The target is an NAD(P)H dehydrogenase (quinone) from a seed plant, and the sequence used here may be just one domain of it.

Target sequence: MATKVYIVYYSMYGHVEKLAEEIKKGADSVEGVEATLWQVPETLSEDVLIKMNTPPKSEVPIIEPRQLADADALILGFPTRYGMMAAQFKAFLDATD

The site combines a largely hydrophobic strand with neighbouring helices and loops. The binder, an 86-residue minibinder, pairs its third strand with that target strand and rests its two helices against the surrounding surface.

Starting binder: QFKGLKKALEEFLKGKGPKAMSLKELKKLIKGILEALKKRAKDYRVYFEGIEVDEDGAWARIVAVRDEDEDEDEDDEVVIFAYVKP

Here is the predicted structure of the unmutated complex.
Amino acid sequence: MATKVYIVYYSMYGHVEKLAEEIKKGADSVEGVEATLWQVPETLSEDVLIKMNTPPKSEVPIIEPRQLADADALILGFPTRYGMMAAQFKAFLDATD
Amino acid sequence: QFKGLKKALEEFLKGKGPKAMSLKELKKLIKGILEALKKRAKDYRVYFEGIEVDEDGAWARIVAVRDEDEDEDEDDEVVIFAYVKP
Repeated sequence: MATKVYIVYYSMYGHVEKLAEEIKKGADSVEGVEATLWQVPETLSEDVLIKMNTPPKSEVPIIEPRQLADADALILGFPTRYGMMAAQFKAFLDATD
Repeated sequence: QFKGLKKALEEFLKGKGPKAMSLKELKKLIKGILEALKKRAKDYRVYFEGIEVDEDGAWARIVAVRDEDEDEDEDDEVVIFAYVKP
């Protein structure tokens, strides 16, 4: 049976999403690995996202915390600033409690 | 540096049995990821900070930094963690 790898990310400007796509290609190239992309929920309002000139969210499915247990391995991707993970990703991790 | 993240993840990984990824499998996964990033994500400098193994599992950190002028784009640093149960 294949090793299930979940790639779970937050991307505000699409850069992390492009990295996640390349990471999936790299993971899928490994024999016995099946990688799946997941987004975490956005926490900012539409008004704020518009003011920040963010691109629209992609169609990649939004993960629910309970789905993490279906994976054999997790790859977590998020932007940082000054060593701090994006608040949207932190909020998702808090929801897994 | 992984302590808080490890704790948040331990609860959801309860009950993963013998199908957990081995350290050897994790190393192959990381190699495949790094090769893909090197080949296709040329806008980034990619740093692999090794694998940390403890009683909770194995963790790897990869940091991707964009090779652009110093702007204020908050997507310029990406941290990637991989976690497997021992």

Every structure and binding effect described here comes from computation, not measurement. Each variant is compared with the baseline, the best design so far, and its mutations are dropped unless it becomes the new baseline. Target residues are labelled as such; all others belong to the binder.

## Variant 1: M21Q, Y44L

Both positions lie in loops, M21 against target T3 and A73, and Y44 against target L19. The variant underperforms badly in silico. It cannot be placed reliably on the target, so its contacts are unknown. Either mutation could have removed useful hydrophobic packing.

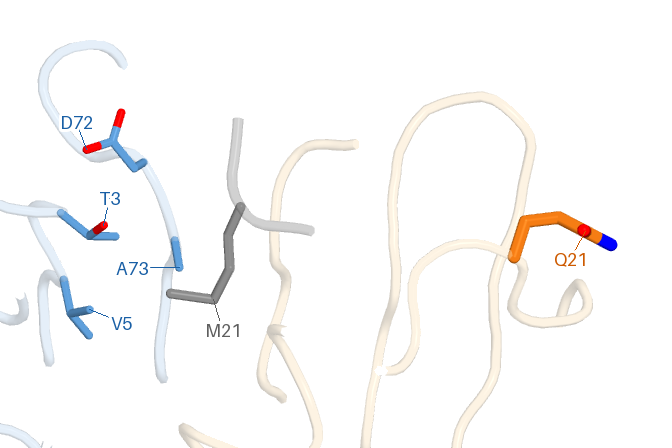
M21Q laid onto the earlier design's pose near target T3 and A73, with the old side chain gray, the new one orange and target residues blue. Here and below, any dashes link polar atoms that lie close in one sampled model; the text follows the consensus of the predictions, so the two can differ.

## Variant 2: G32Y

G32, in helix 2, only grazes target G26, S29 and V30. Predicted affinity is essentially unchanged. The tyrosine lies against target S29 and V30, but contacts elsewhere disappear, including that of V78 with target V16, perhaps cancelling any gain.

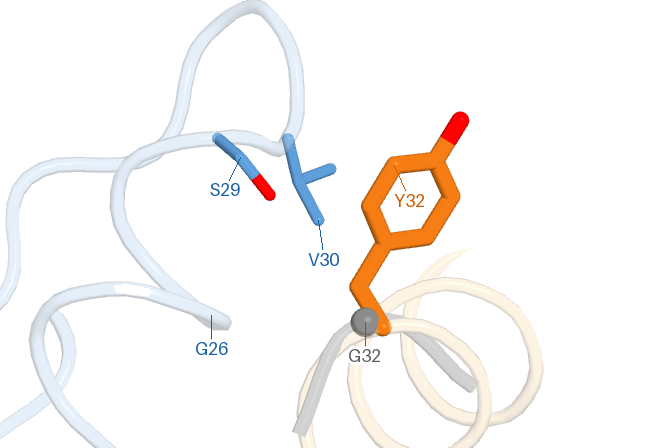
G32Y beside target G26, S29 and V30.

## Variant 3: K28E, F81L

K28, in helix 2, brushes target V30, while F81, in strand 3, shares a backbone hydrogen bond with target L76. The predicted effect is neutral. E28 stays peripheral, which may explain why the charge reversal is tolerated, and L81 trades the hydrogen bond for packing against target L76.

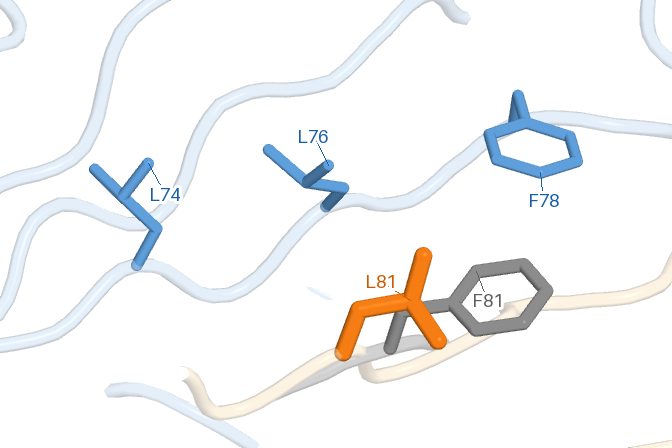
F81L with target L74, L76 and F78.

## Variant 4: F81Y, A82I

In strand 3, F81 pairs with the backbone of target L76, and A82 scarcely reaches target L74 and I75. This variant outperforms the baseline in silico and replaces it. Y81 keeps the backbone bond and meets target F78, I82 presses against target I75, and in helix 1, A8 gains contact with target L93. Fuller coverage of the hydrophobic strand probably helps, though neither mutation can be credited alone.

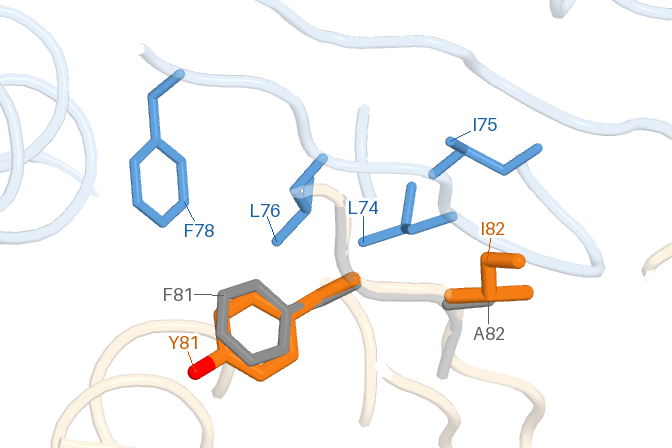
F81Y and A82I along target L74, I75, L76 and F78.

## Variant 5: G32A, V79S

G32 makes only glancing contact near target G26. V79, in strand 3, bonds to the backbone of target F78 and leans on target F78 and T80. Predicted affinity holds steady. A32 reaches target G26, while S79 keeps its interactions with target F78 but loses the packing against target T80. Small gains and losses may balance.

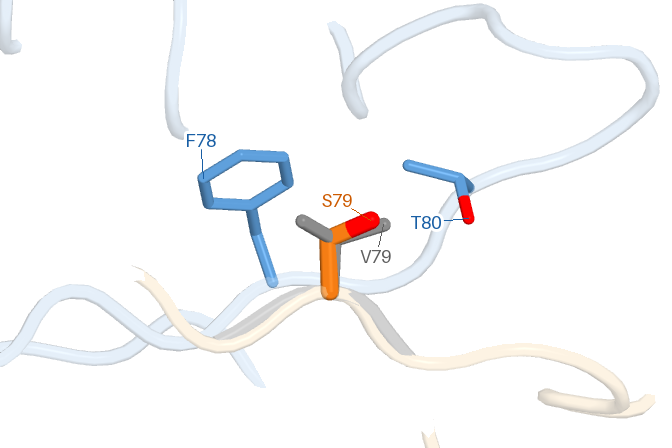
V79S beside target F78 and T80.

## Variant 6: A36R, D71G

A36, in helix 2, lightly touches target E22 and G26; loop residue D71 has no lasting target contact. The variant is expected to bind about as well as the baseline. R36 forms a salt bridge with target E22 but also approaches target K25, whose positive charge may offset the attraction.

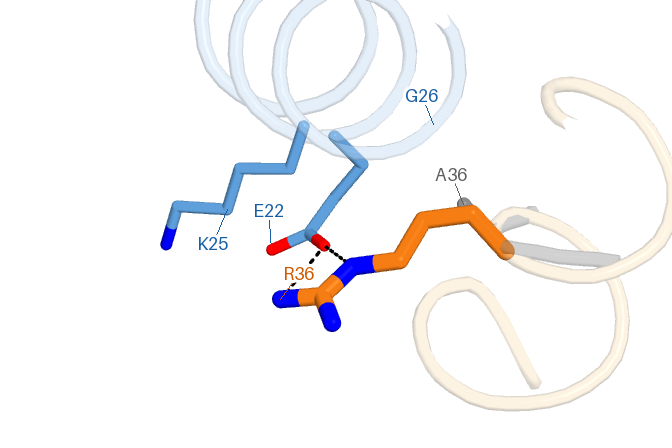
A36R with target E22, K25 and G26.

## Variant 7: V79S

Now the mutation comes alone, replacing the valine that lies against target F78 and T80. In silico, it makes little difference. Serine retains the backbone bond and packing with target F78, suggesting that valine's contact with target T80 is dispensable.

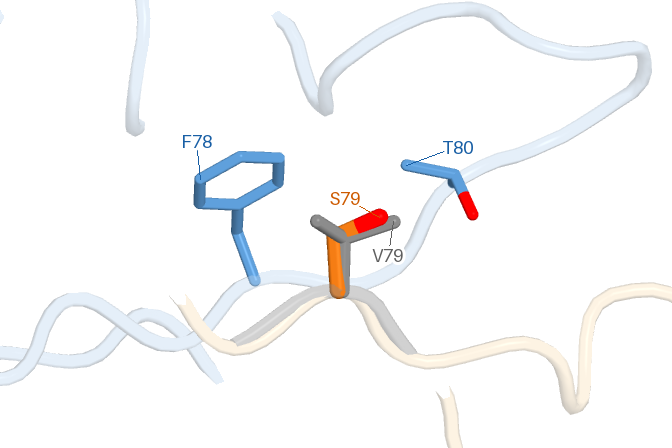
V79S next to target F78 and T80.

## Variant 8: E11Q, E72K

E11, in helix 1, skims target P65, R66, A69 and T96, and loop residue E72 has no steady partner on the target. The pair is predicted to leave the complex about as stable as before. Q11 hydrogen-bonds to the backbone of target T96, and K72 hardly reaches target R81. Lost packing, including F12 against target L68, may offset the new bond.

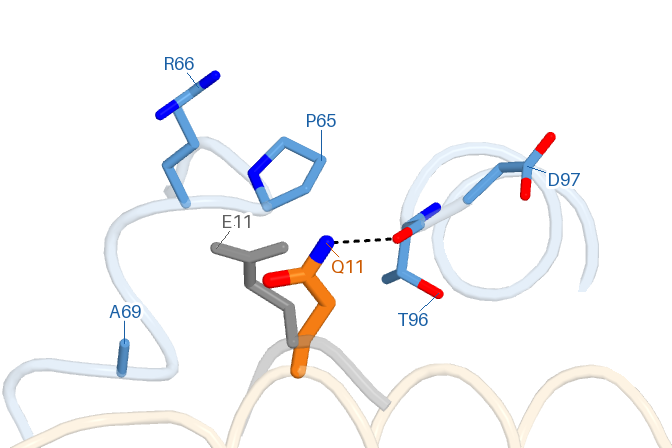
E11Q among target P65, R66, A69 and T96.

## Variant 9: E74K, E77R

The backbone of loop residue E74 bonds to target R81, while E77, in strand 3, bonds to target T80 through both backbone and side chain. Predicted affinity barely moves. K74 loses its bond, but R77 preserves the backbone links to target T80. Strand pairing uses main-chain atoms, which probably helps it survive a charge reversal.

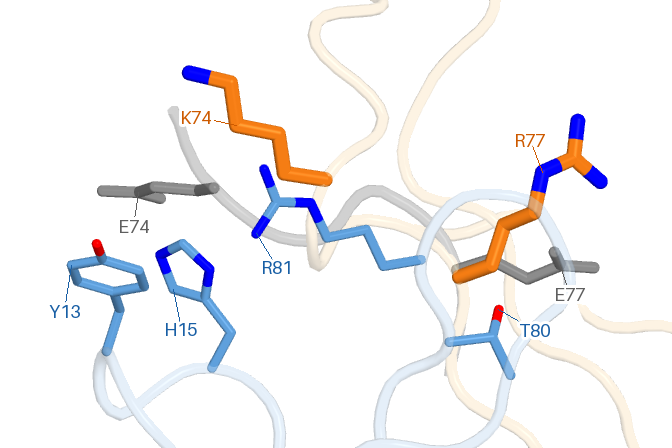
E77R and E74K near target Y13, H15, T80 and R81.

## Variant 10: D75E

D75, in the loop before strand 3, touches target P79 and forms a salt bridge with target R81. The mutation is predicted to stabilize the complex and joins the baseline.

E75 gives up the salt bridge and instead hydrogen-bonds to target S11 and the backbone of target M12, Y13, H15 and V16. Here a target loop leads into a helix, an arrangement whose free backbone NH groups often cradle a negative charge. Glutamate's extra methylene probably lets the carboxylate reach a pocket that aspartate cannot.

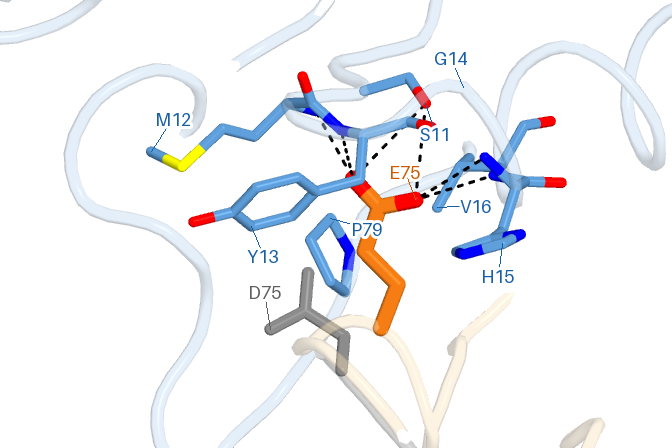
D75E with target S11 through V16 and target P79.

## Variant 11: A41R, Y83F

Loop residue A41 just brushes target L19, and Y83, in strand 3, pairs with the backbone of target L74. The variant performs on a par with the baseline in silico. R41 lies against target L19 and E22, while F83 keeps the pairing and adds contact with target L76. The contacts do not explain why no gain follows.

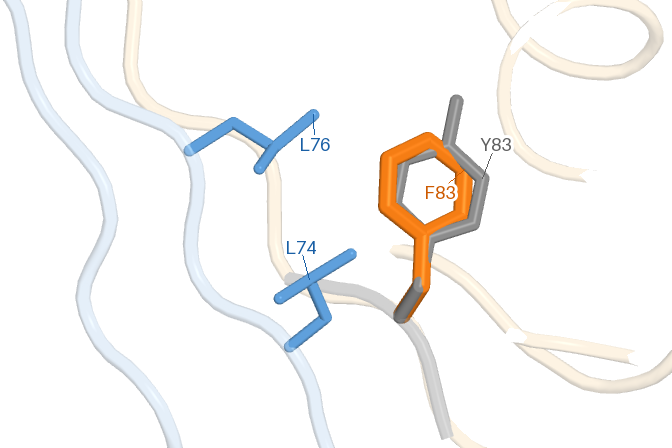
Y83F beside target L74 and L76.

## Variant 12: P18M, Y83F

P18, in a loop, rests against target M1 and D72; Y83 has its backbone bond to target L74. Together the mutations have a negligible predicted effect. M18 sits only loosely near target A69, A71 and D72, and F83 again meets target L76, possibly compensating for the looser loop.

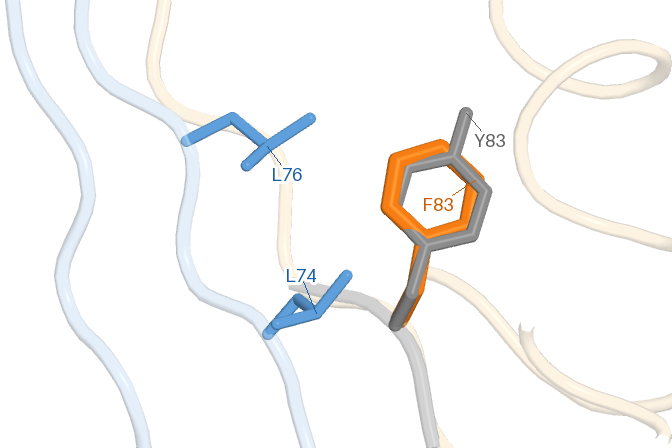
Y83F with target L74 and L76.

## Variant 13: L29S, E74R

L29, in helix 2, contacts target A27. In this baseline, E74 lies against target Y13 and forms a salt bridge with target R81. Predicted affinity is far lower. S29 only grazes target V30 and V33, and R74 keeps target Y13 but loses the salt bridge. A positive residue at position 74 is tolerated in variant 9, so losing the hydrophobic leucine seems the likelier cause, although that comparison involves an earlier baseline.

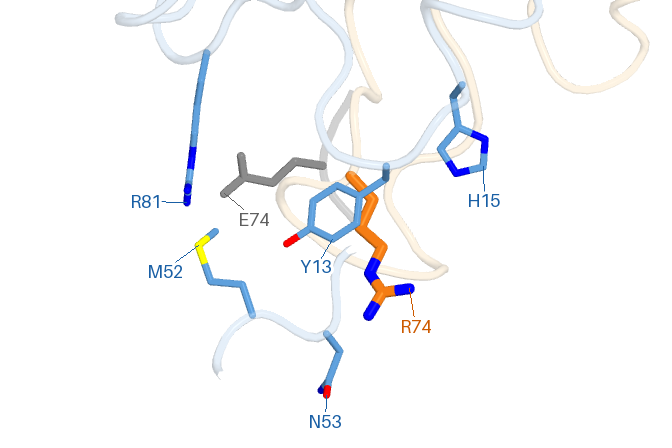
E74R near target Y13, H15 and R81.

## Variant 14: P18M, V79S

P18 touches target M1 and D72, and V79 touches target F78 and T80. The variant is expected to be a stronger binder and becomes the baseline. M18 settles against target A69, S79 now hydrogen-bonds to target T80, and in helix 1, L5 gains target F78 while F12 shifts toward target P65 and T96. Both mutations appear in earlier neutral variants, so the benefit may depend on their combination or, for S79, on the presence of E75.

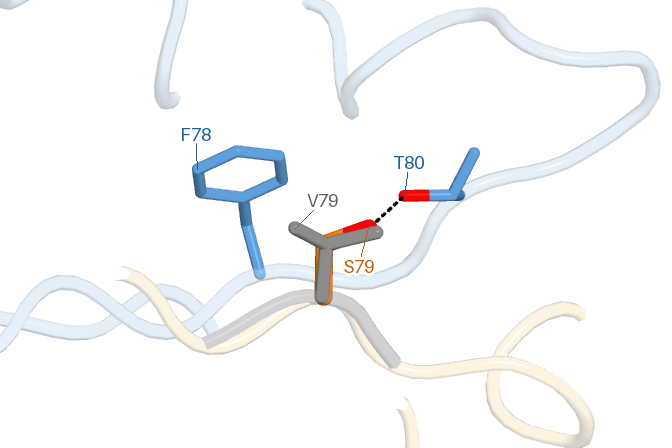
V79S alongside target F78 and T80.

## Variant 15: K19R, I33V

Loop residue K19 forms a salt bridge with target D72, and I33, in helix 2, contacts target I23 and A27. No clear change in affinity is predicted. R19 keeps the bridge and adds a hydrogen bond to target T3, while the shorter V33 retains only target I23, plausibly an even trade.

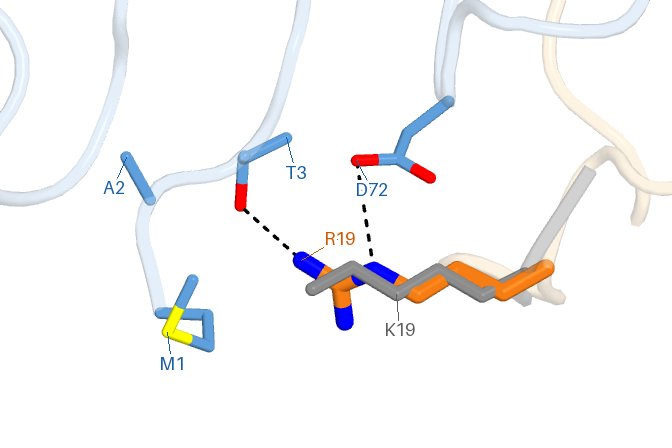
K19R with target M1, A2, T3 and D72.

## Variant 16: F12Y

F12, in helix 1, nestles among target P65, L68 and T96. The variant roughly matches the baseline in silico. Tyrosine preserves those contacts and bonds to the backbone of target P65 and R66. These bonds may only repay the cost of stripping water from the hydroxyl.

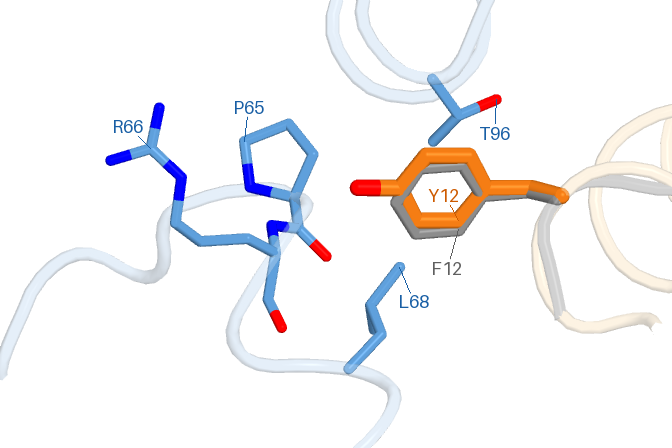
F12Y among target P65, R66, L68 and T96.

## Variant 17: L5I, Y83I

L5, in helix 1, fits against target L76, F78 and L93, while Y83 both pairs with and leans on target L74. The predicted effect is negative. I5 retains only target F78, I83 keeps only its backbone bond, and L9 loses target L76 and L93. Isoleucine branches closer to the backbone and may fit these surfaces poorly, though either mutation could be responsible.

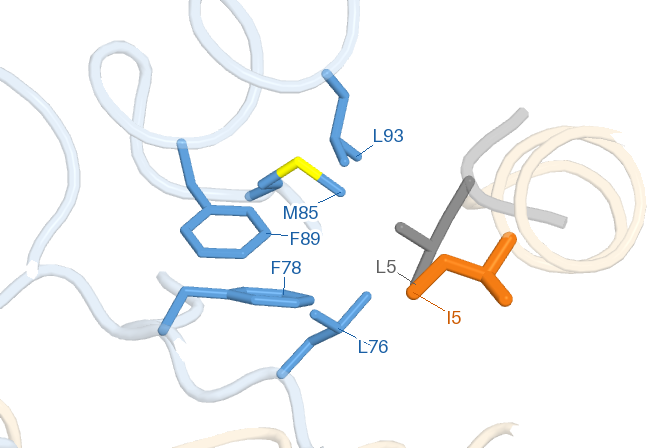
L5I near target L76, F78 and L93.

## The final design

The best design is variant 14, which carries P18M, D75E, V79S, F81Y and A82I. It far outperforms the starting binder in silico, and its interface is predicted with confidence.

Final binder: QFKGLKKALEEFLKGKGMKAMSLKELKKLIKGILEALKKRAKDYRVYFEGIEVDEDGAWARIVAVRDEDEDEDEEDEVSIYIYVKP

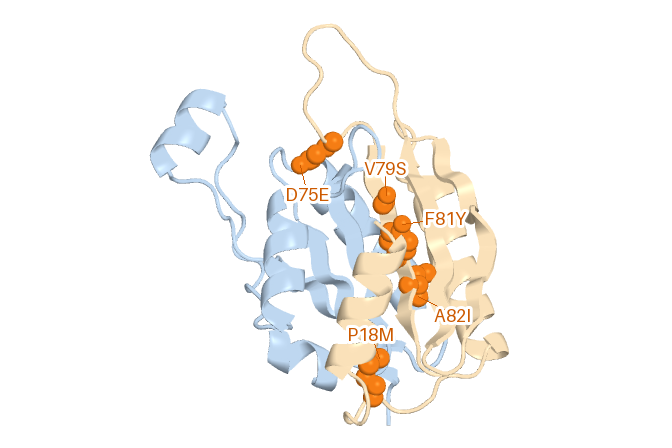
The final complex, with the target pale blue, the binder pale orange and side chains that differ from the start as orange spheres.

## What this target wants

The predictions favor a binder strand whose positions 77, 79, 81 and 83 pair with the backbone of target T80, F78, L76 and L74. Tyrosine at 81 together with isoleucine at 82 suits the hydrophobic surface there, and serine at 79 is favored alongside methionine at 18. The clearest single preference is glutamate at 75, long enough to reach the backbone pocket from target S11 to V16.

Around the strand, the models favor hydrophobic side chains: L5 and L9 against target L76 and L93, an aromatic ring at 12, and L29, I33 and L37 along the helix bearing target I23 and A27. They disfavor disturbing such packing, as in the pairs M21Q with Y44L, L29S with E74R, and L5I with Y83I. Extra contacts at positions 11, 32, 36 and 41 bring no clear predicted gain in the variants tried, so a new contact is best weighed against what it displaces and which charges lie nearby.